User: What surface does this nanobody cover on its target, a DUF1436 domain-containing protein from Acetobacter?

Target: MFRPPPLTPEQIKAQYRKSADFCRTPKFVAIISKEIWRGSYFSRTGWCAHALVEEATPLWLGENFRKALLSSEYFNKPGAKELGLENIIPMEKASNTRRLAFFEEMRQAYGFKTIDTMWRKDDIVASDWHYRIDDFMTLYASRRAGGGGHVGWPRVKFPQKFLDVPLSVSDEELGQALLKIMDQCEGYNVKRPVSERPASKKPKG

Starting nanobody: QVQLVESGGGLVQAGGSLRLSCAASGSTISGQISGWYRQAPGKQRELVAAIFGLGTIYYADSVKGRFTLSRDNAKNTVYLQMNSLKPEDTAVYYCNVDMDRPYWGQGTQVTVSS

A model of the two together, with the target as the first chain:
Amino acid sequence: MFRPPPLTPEQIKAQYRKSADFCRTPKFVAIISKEIWRGSYFSRTGWCAHALVEEATPLWLGENFRKALLSSEYFNKPGAKELGLENIIPMEKASNTRRLAFFEEMRQAYGFKTIDTMWRKDDIVASDWHYRIDDFMTLYASRRAGGGGHVGWPRVKFPQKFLDVPLSVSDEELGQALLKIMDQCEGYNVKRPVSERPASKKPKG
Amino acid sequence: QVQLVESGGGLVQAGGSLRLSCAASGSTISGQISGWYRQAPGKQRELVAAIFGLGTIYYADSVKGRFTLSRDNAKNTVYLQMNSLKPEDTAVYYCNVDMDRPYWGQGTQVTVSS
């Protein structure tokens, strides 16, 4: 029987992640905290901030993104068991329920006809912070893939789609970084030569 | 079992200083996120300062230059030195340490009189 070798202490530390998403539509932006256990889920706390696009200054974005990122919860095996989260299928279902409820609220608040019309017009910046080994967060641009969802790019080939941001930056500097990476996102209808298209994979989040 | 014990709050006149302490027990804070949040009456809890696992420190703009966060790993304690205090610094201050999950102290009151 083959068994993979045990993880090293550094590999174990690297599993500790925090994450938040920055979502932008033509009408509003949202900052969404994620919870992490084996995957990335819509936060159980429901910590979200949203505003009209024209009201989302760099300061507002940075303040709320930092709050969302630091509110992100990681669960190791004992913590997940203590909260009844060891079964991934119920956790994924609960996450999707929270996500749908949040975006229905956004649909009503910002005047979209359906959730689907709202989602067809969104761009997402995702993030990861490996907080036991890094004092910086990584921001990732995304693009819409055929069949729905968002996907990223391989960093080596498309370094401009990524930005490492120290946790010590001001909230305004963080907001400026978020906008810079958001401008690297690509909508569903953007066309590029095939040789410049990123590899297809779903965005985190 | 992880416990956080805050101390050092109290009443001080504007321009004065206080030093908050948060002693952790049950696990080491070395390499963990730790810091201070505050909540004034009728307001949301806000991040004041945090020190991250590799030693990088963040301060909210409202406290930069006045507050200093430090960590003593040998004493398993995080400190917030608060100088040039203003009435708007009045709040309950909460220690936070994020280990296997976030832990919170019970809070310590800081009151700055004009």

Advisor: It covers a mixed patch: hydrophobic L70, W129, Y131 and L167 alongside charged K18, R66, E82, D135 and D171. All three binder CDR loops take part, as does framework residue L47. Numbering runs sequentially along each chain. Every structure and effect on binding here is a computed estimate, presumably reasonable but unmeasured.

User: What happens in the binder's CDR2 with F to S at position 52 and I to L at position 57?

Advisor: Predicted affinity decreases. F52 rests against target W129 and L167, while I57 only grazes target S168. The variant has no reliable pose. Losing the aromatic ring is a plausible cause, though the replacements are not separated.

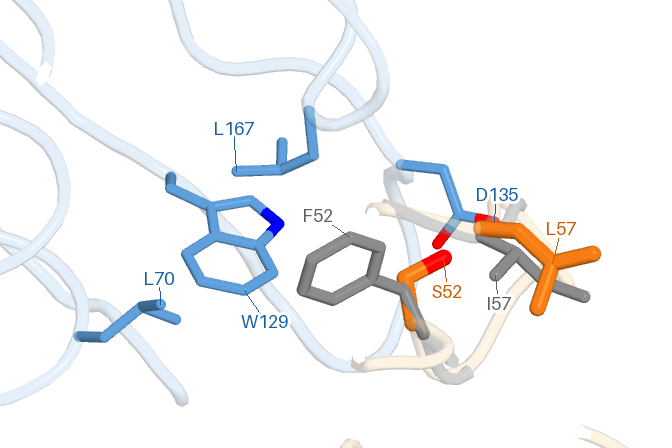
F to S at 52 and I to L at 57, overlaid on the earlier pose, with old side chains gray, new ones orange, and target residues, including W129 and L167, blue. Only one of the repeated predictions is pictured each time, with dashes for its possible hydrogen bonds; the text counts only contacts that most of the models share.

User: And P to V at position 102, in CDR3?

Advisor: This is predicted to boost binding, and it becomes the working design. Both residues merely brush target E73, so the contacts do not explain the gain.

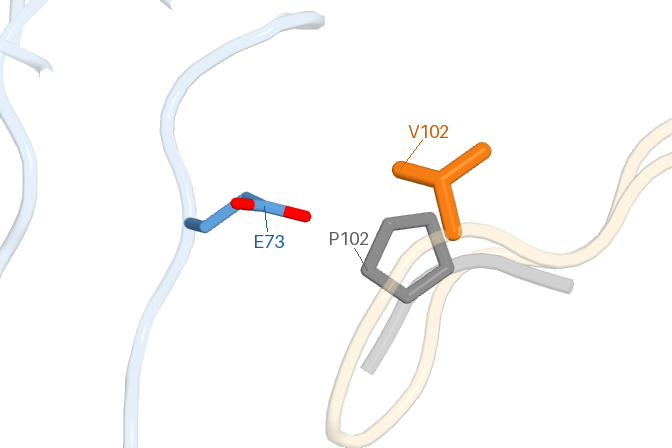
P to V at 102 beside target E73.

User: What about F to Q at position 52 with G to K at position 55?

Advisor: Predicted affinity decreases sharply. Polar glutamine replaces the ring lying against target W129 and L167, and lysine adds bulk where G55 has no steady contact in this model. The new contacts are uncertain, and either replacement could be responsible.

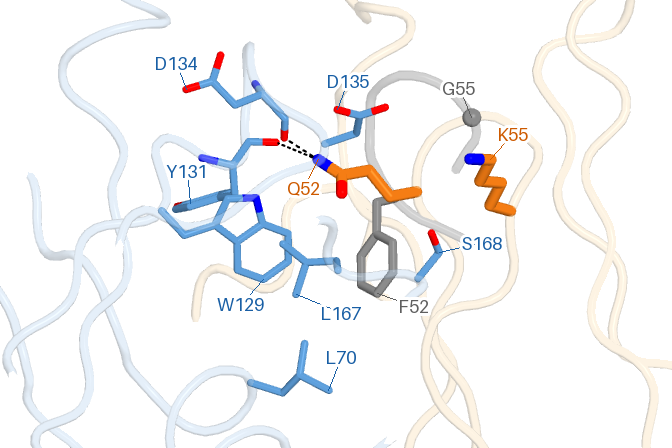
F to Q at 52 and G to K at 55 near target W129, D135 and L167.

User: S to R at position 34, in CDR1, with Y to V at position 58, in CDR2?

Advisor: The pair is predicted to diminish binding greatly. S34 has no consistent partner, but Y58 lies against target R66 and D171 and hydrogen-bonds to the latter. Valine lacks both ring and hydroxyl, which may matter, although the variant cannot be placed reliably.

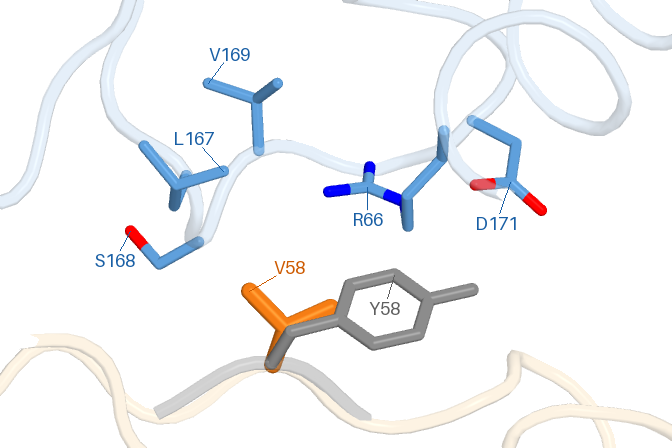
Y to V at 58, overlaid on the earlier pose, near target R66 and D171.

User: How about I to H at position 57 and R to T at position 101?

Advisor: Predicted affinity increases, and both enter the working design. H57 grazes target S168 just as isoleucine does. In CDR3, R101 only skims target E73 and L83, whereas T101 hydrogen-bonds to E73. That bond may help, but its contribution is not isolated.

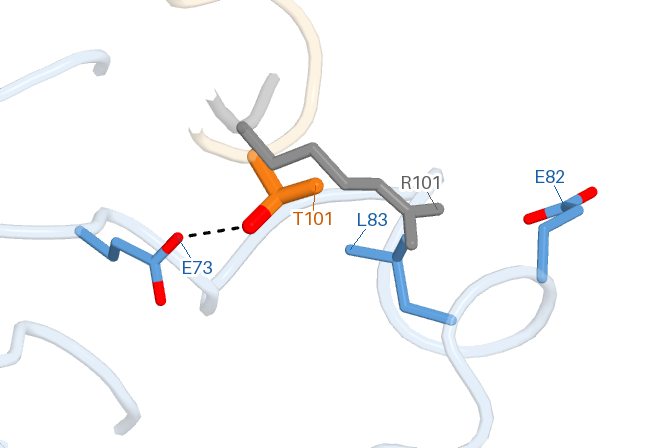
R to T at 101 near target E73, E82 and L83.

User: What does D to Y at position 100 do?

Advisor: It brings a large decrease in predicted affinity. D100, in CDR3, has a backbone hydrogen bond to target K77, and the tyrosine variant finds no dependable pose. A bulky, uncharged ring may suit this loop position poorly.

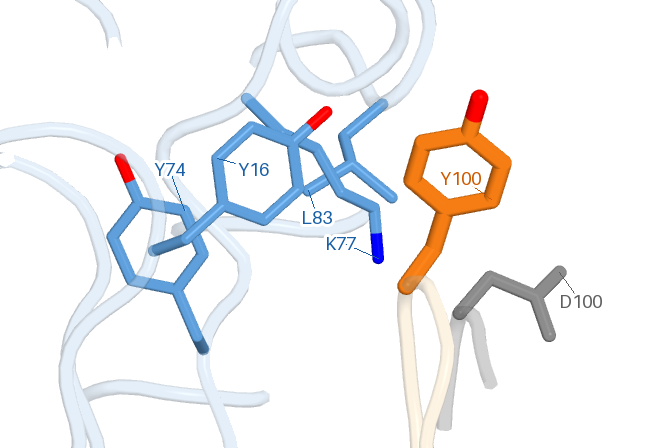
D to Y at 100 near target Y16, Y74 and K77.

User: And T to N at position 101?

Advisor: Predicted affinity decreases steeply. Threonine's hydrogen bond to target E73 gives way to simple packing, and asparagine bonds instead to the backbone of target L70 and S72. Binder M99 also loses its backbone bond to target R132. The new bonds may come at the cost of a less favorable loop arrangement.

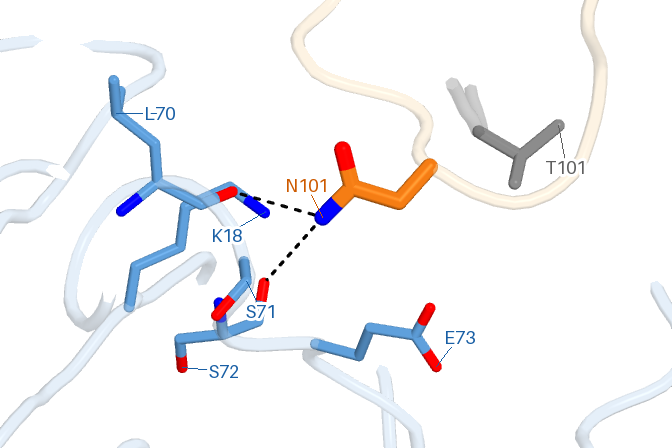
T to N at 101, with the old binder overlaid on the new pose, near target L70, S72 and E73.

User: D to S at position 100?

Advisor: This is predicted to diminish binding substantially. The backbone bond to target K77 disappears, and serine only brushes target E73 and L83. Binder R45 and G55 also lose backbone bonds to target K67 and D135, respectively, suggesting a disturbance well beyond CDR3.

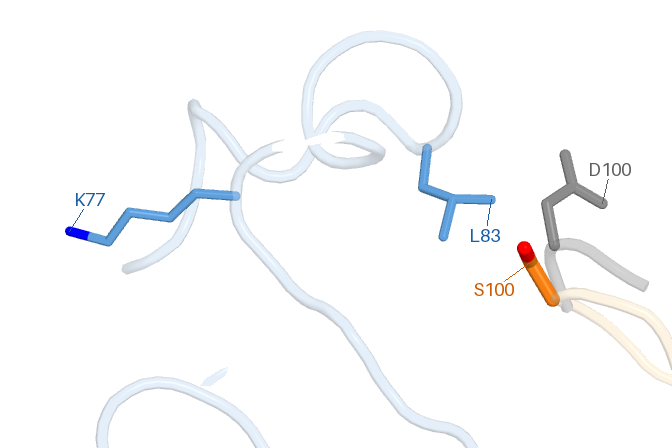
D to S at 100 near target K77 and L83.

User: In CDR2, what about G to D at position 55 and T to I at position 56?

Advisor: Predicted affinity decreases greatly. Both original residues make backbone bonds to target D135, and T56 adds a side-chain bond and packing against D135 and S168. No trustworthy pose emerges, but removing a hydroxyl and adding negative charge beside an aspartate both seem unfavorable.

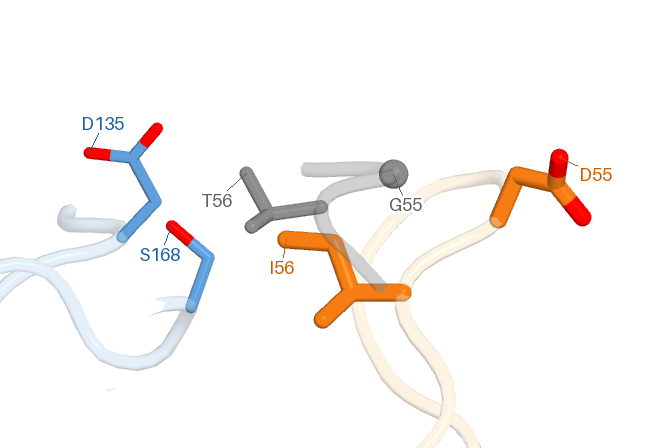
G to D at 55 and T to I at 56 beside target D135 and S168.

User: F to Y at position 52, with D to T at position 98?

Advisor: Together they are predicted to diminish binding severely. F52 nestles among target L70, W129 and L167, while D98 in CDR3 forms a salt bridge with target K18. The new arrangement is unresolved; a buried hydroxyl or a poorly fitting threonine could contribute.

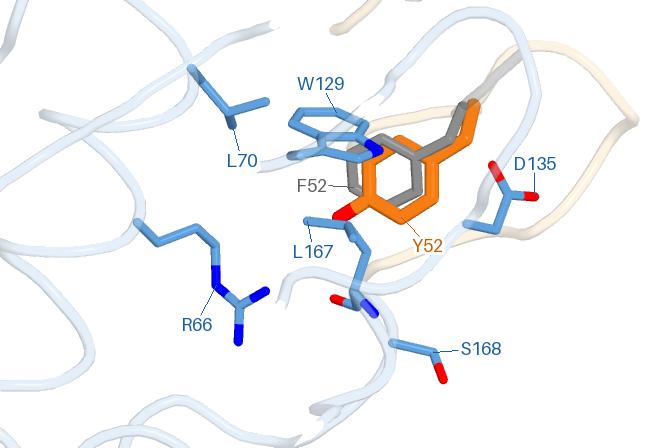
F to Y at 52, overlaid on the earlier pose, near target L70, W129 and L167.

User: What about F to L at position 52 alone?

Advisor: Predicted affinity decreases markedly. Leucine still meets target W129 and L167 but loses L70. The binder shifts, and its L54 and G55 lose their backbone bonds to target D135. Hydrophobicity alone appears insufficient: the ring's shape probably helps seat CDR2.

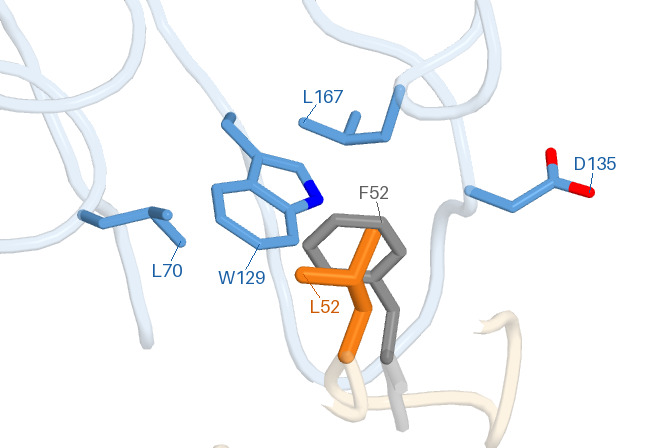
F to L at 52 near target L70, W129, D135 and L167.

User: D to S at position 98, with V to F at position 102?

Advisor: The result is a steep decrease in predicted affinity. In the working design, D98 pairs with target K18 and V102 makes a backbone bond to target E73. Without a credible pose for the variant, lost charge and added bulk cannot be told apart.

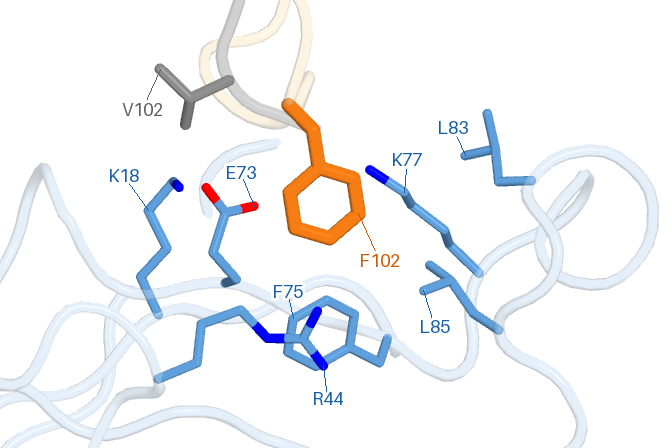
V to F at 102 near target K18, E73 and F75.

User: L to F at position 54, with D to E at position 100?

Advisor: These are predicted to diminish binding strongly. L54 in CDR2 fits against target I133, D134 and D135, and D100 has its backbone bond to target K77. Phenylalanine might crowd the target loop, but the pose is uncertain and neither replacement is isolated.

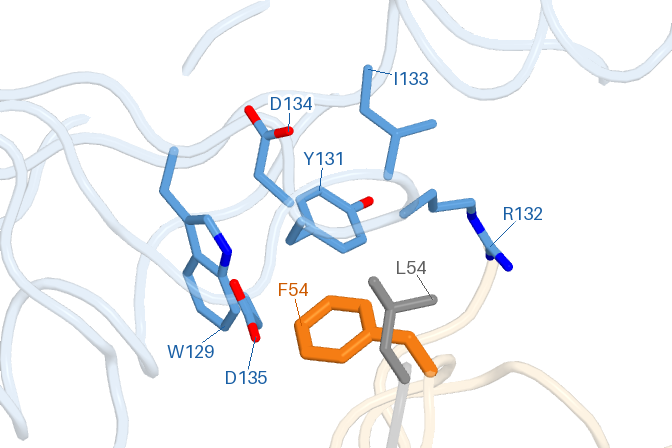
L to F at 54 beside target I133, D134 and D135.

User: How about G to K at position 53 and T to N at position 56?

Advisor: Predicted affinity decreases by a wide margin. G53 lightly touches target D135, which T56 holds through backbone and side chain. The variant has no clear placement. Lysine may not fit the turn, or asparagine may fail to reproduce threonine's bonding geometry.

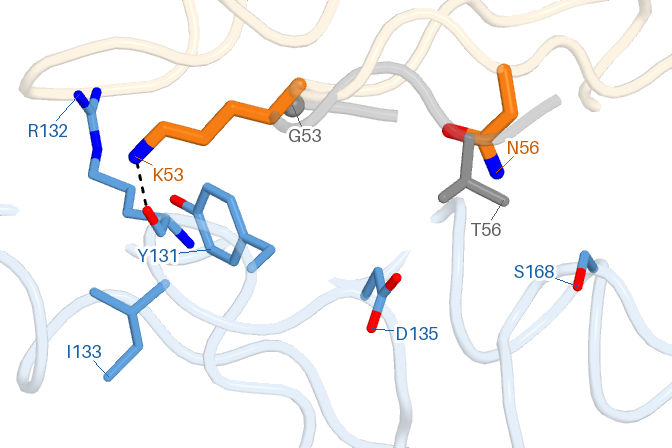
G to K at 53 and T to N at 56 near target D135 and S168.

User: Y to F at position 58, with T to H at position 101?

Advisor: This design is predicted to diminish binding. F58 keeps the packing against target R66 and D171 but loses the hydrogen bond to D171. H101 only skims target E73 and F75, giving up threonine's bond. Binder V102 gains packing with E73, while L54 and G55 lose backbone bonds to target D135. Either missing hydroxyl could matter.

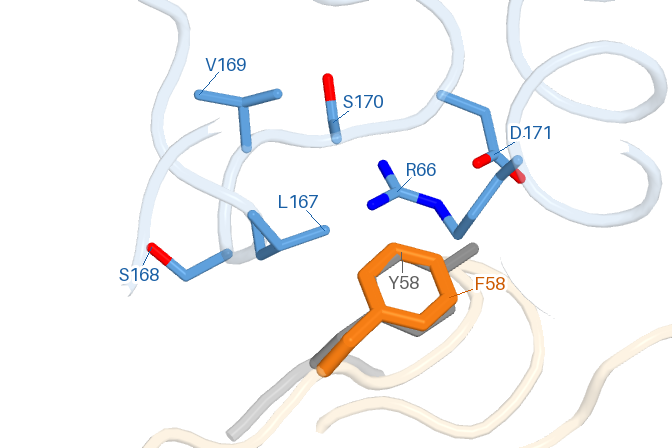
Y to F at 58 near target R66 and D171.

User: In CDR1, Q to D at position 32 and I to W at position 33?

Advisor: Predicted affinity decreases sharply. Q32 hydrogen-bonds to target R132, and I33 tucks against target K18, W129 and Y131. Tryptophan may be too large or aspartate too short, though no reliable pose shows which.

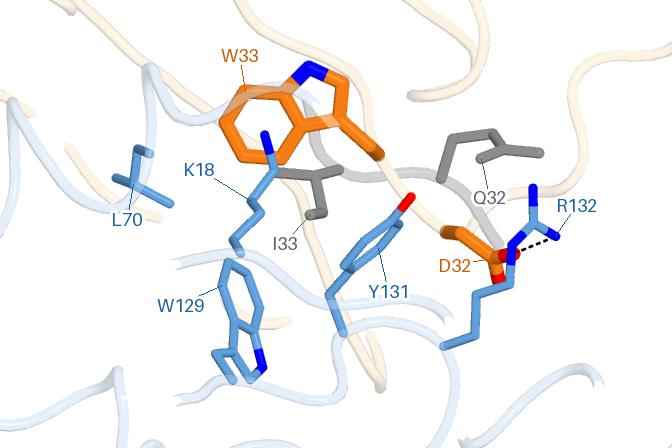
Q to D at 32 and I to W at 33 near target K18, W129, Y131 and R132.

User: And D to S at position 98 with D to E at position 100?

Advisor: The pair is predicted to boost binding, and both join the working design. S98 trades the salt bridge for hydrogen bonds to target K18 and the backbone of target L70. E100 exchanges the bond to target K77 for packing against target Y16 and a backbone-to-backbone bond with target Y74, despite the like charge of target E82 nearby. Binder M99 moves its backbone bond from target R132 to K18, and V102 settles against target S71.

Each replacement also appears with a different partner in a losing design. They may cooperate here, or those partners may cause the losses.

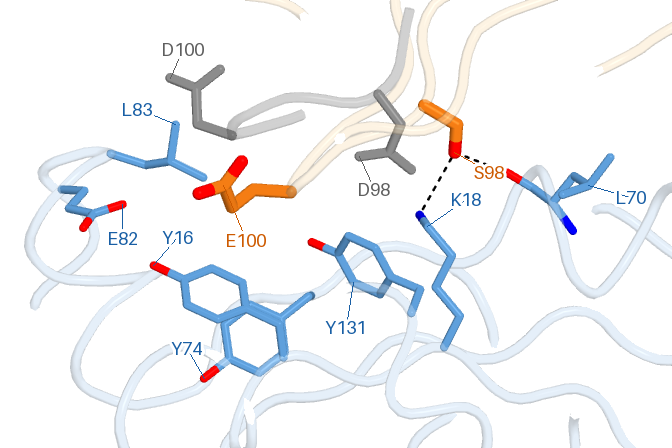
D to S at 98 and D to E at 100 near target Y16, K18, L70, Y74 and E82.

User: Which design is best overall?

Advisor: This working design, carrying H57, S98, E100, T101 and V102. Its predicted affinity increases greatly over the start, and its interface is modelled with confidence.

Final nanobody: QVQLVESGGGLVQAGGSLRLSCAASGSTISGQISGWYRQAPGKQRELVAAIFGLGTHYYADSVKGRFTLSRDNAKNTVYLQMNSLKPEDTAVYYCNVSMETVYWGQGTQVTVSS

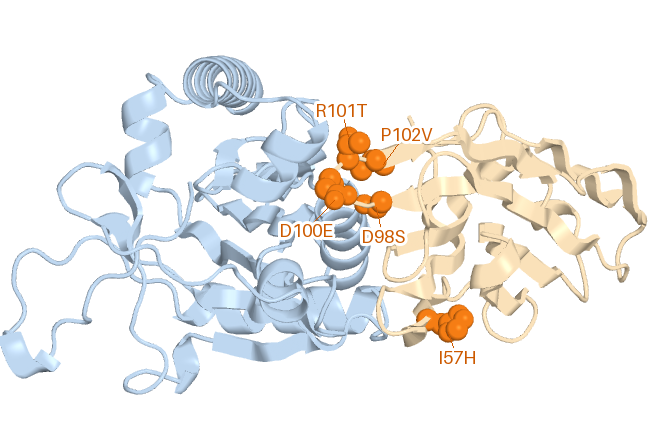
The final complex, with the target pale blue, the binder pale orange and side chains that differ from the start as orange spheres.

User: So what does this target want from a binder?

Advisor: The predictions favor a closely fitted hydrophobic center: binder F52 against target W129 and L167, I33 against target K18, W129 and Y131, and L47 against target R66 and L70. Elsewhere in CDR2, they favor L54 along the target loop around D135, glycines at 53 and 55, and hydroxyls on T56 and Y58 to bond with target D135 and D171. In CDR3, they favor small polar S98 facing target K18, paired with the longer, acidic E100 by target Y16, plus T101 bonding to target E73 and compact V102.

Single replacements argue against leucine at 52, tyrosine or serine at 100, and asparagine at 101. Paired replacements suggest, less firmly, avoiding larger aromatics at 33, 54 and 102, charges at 53 and 55, and loss of the hydroxyls at 56 and 58.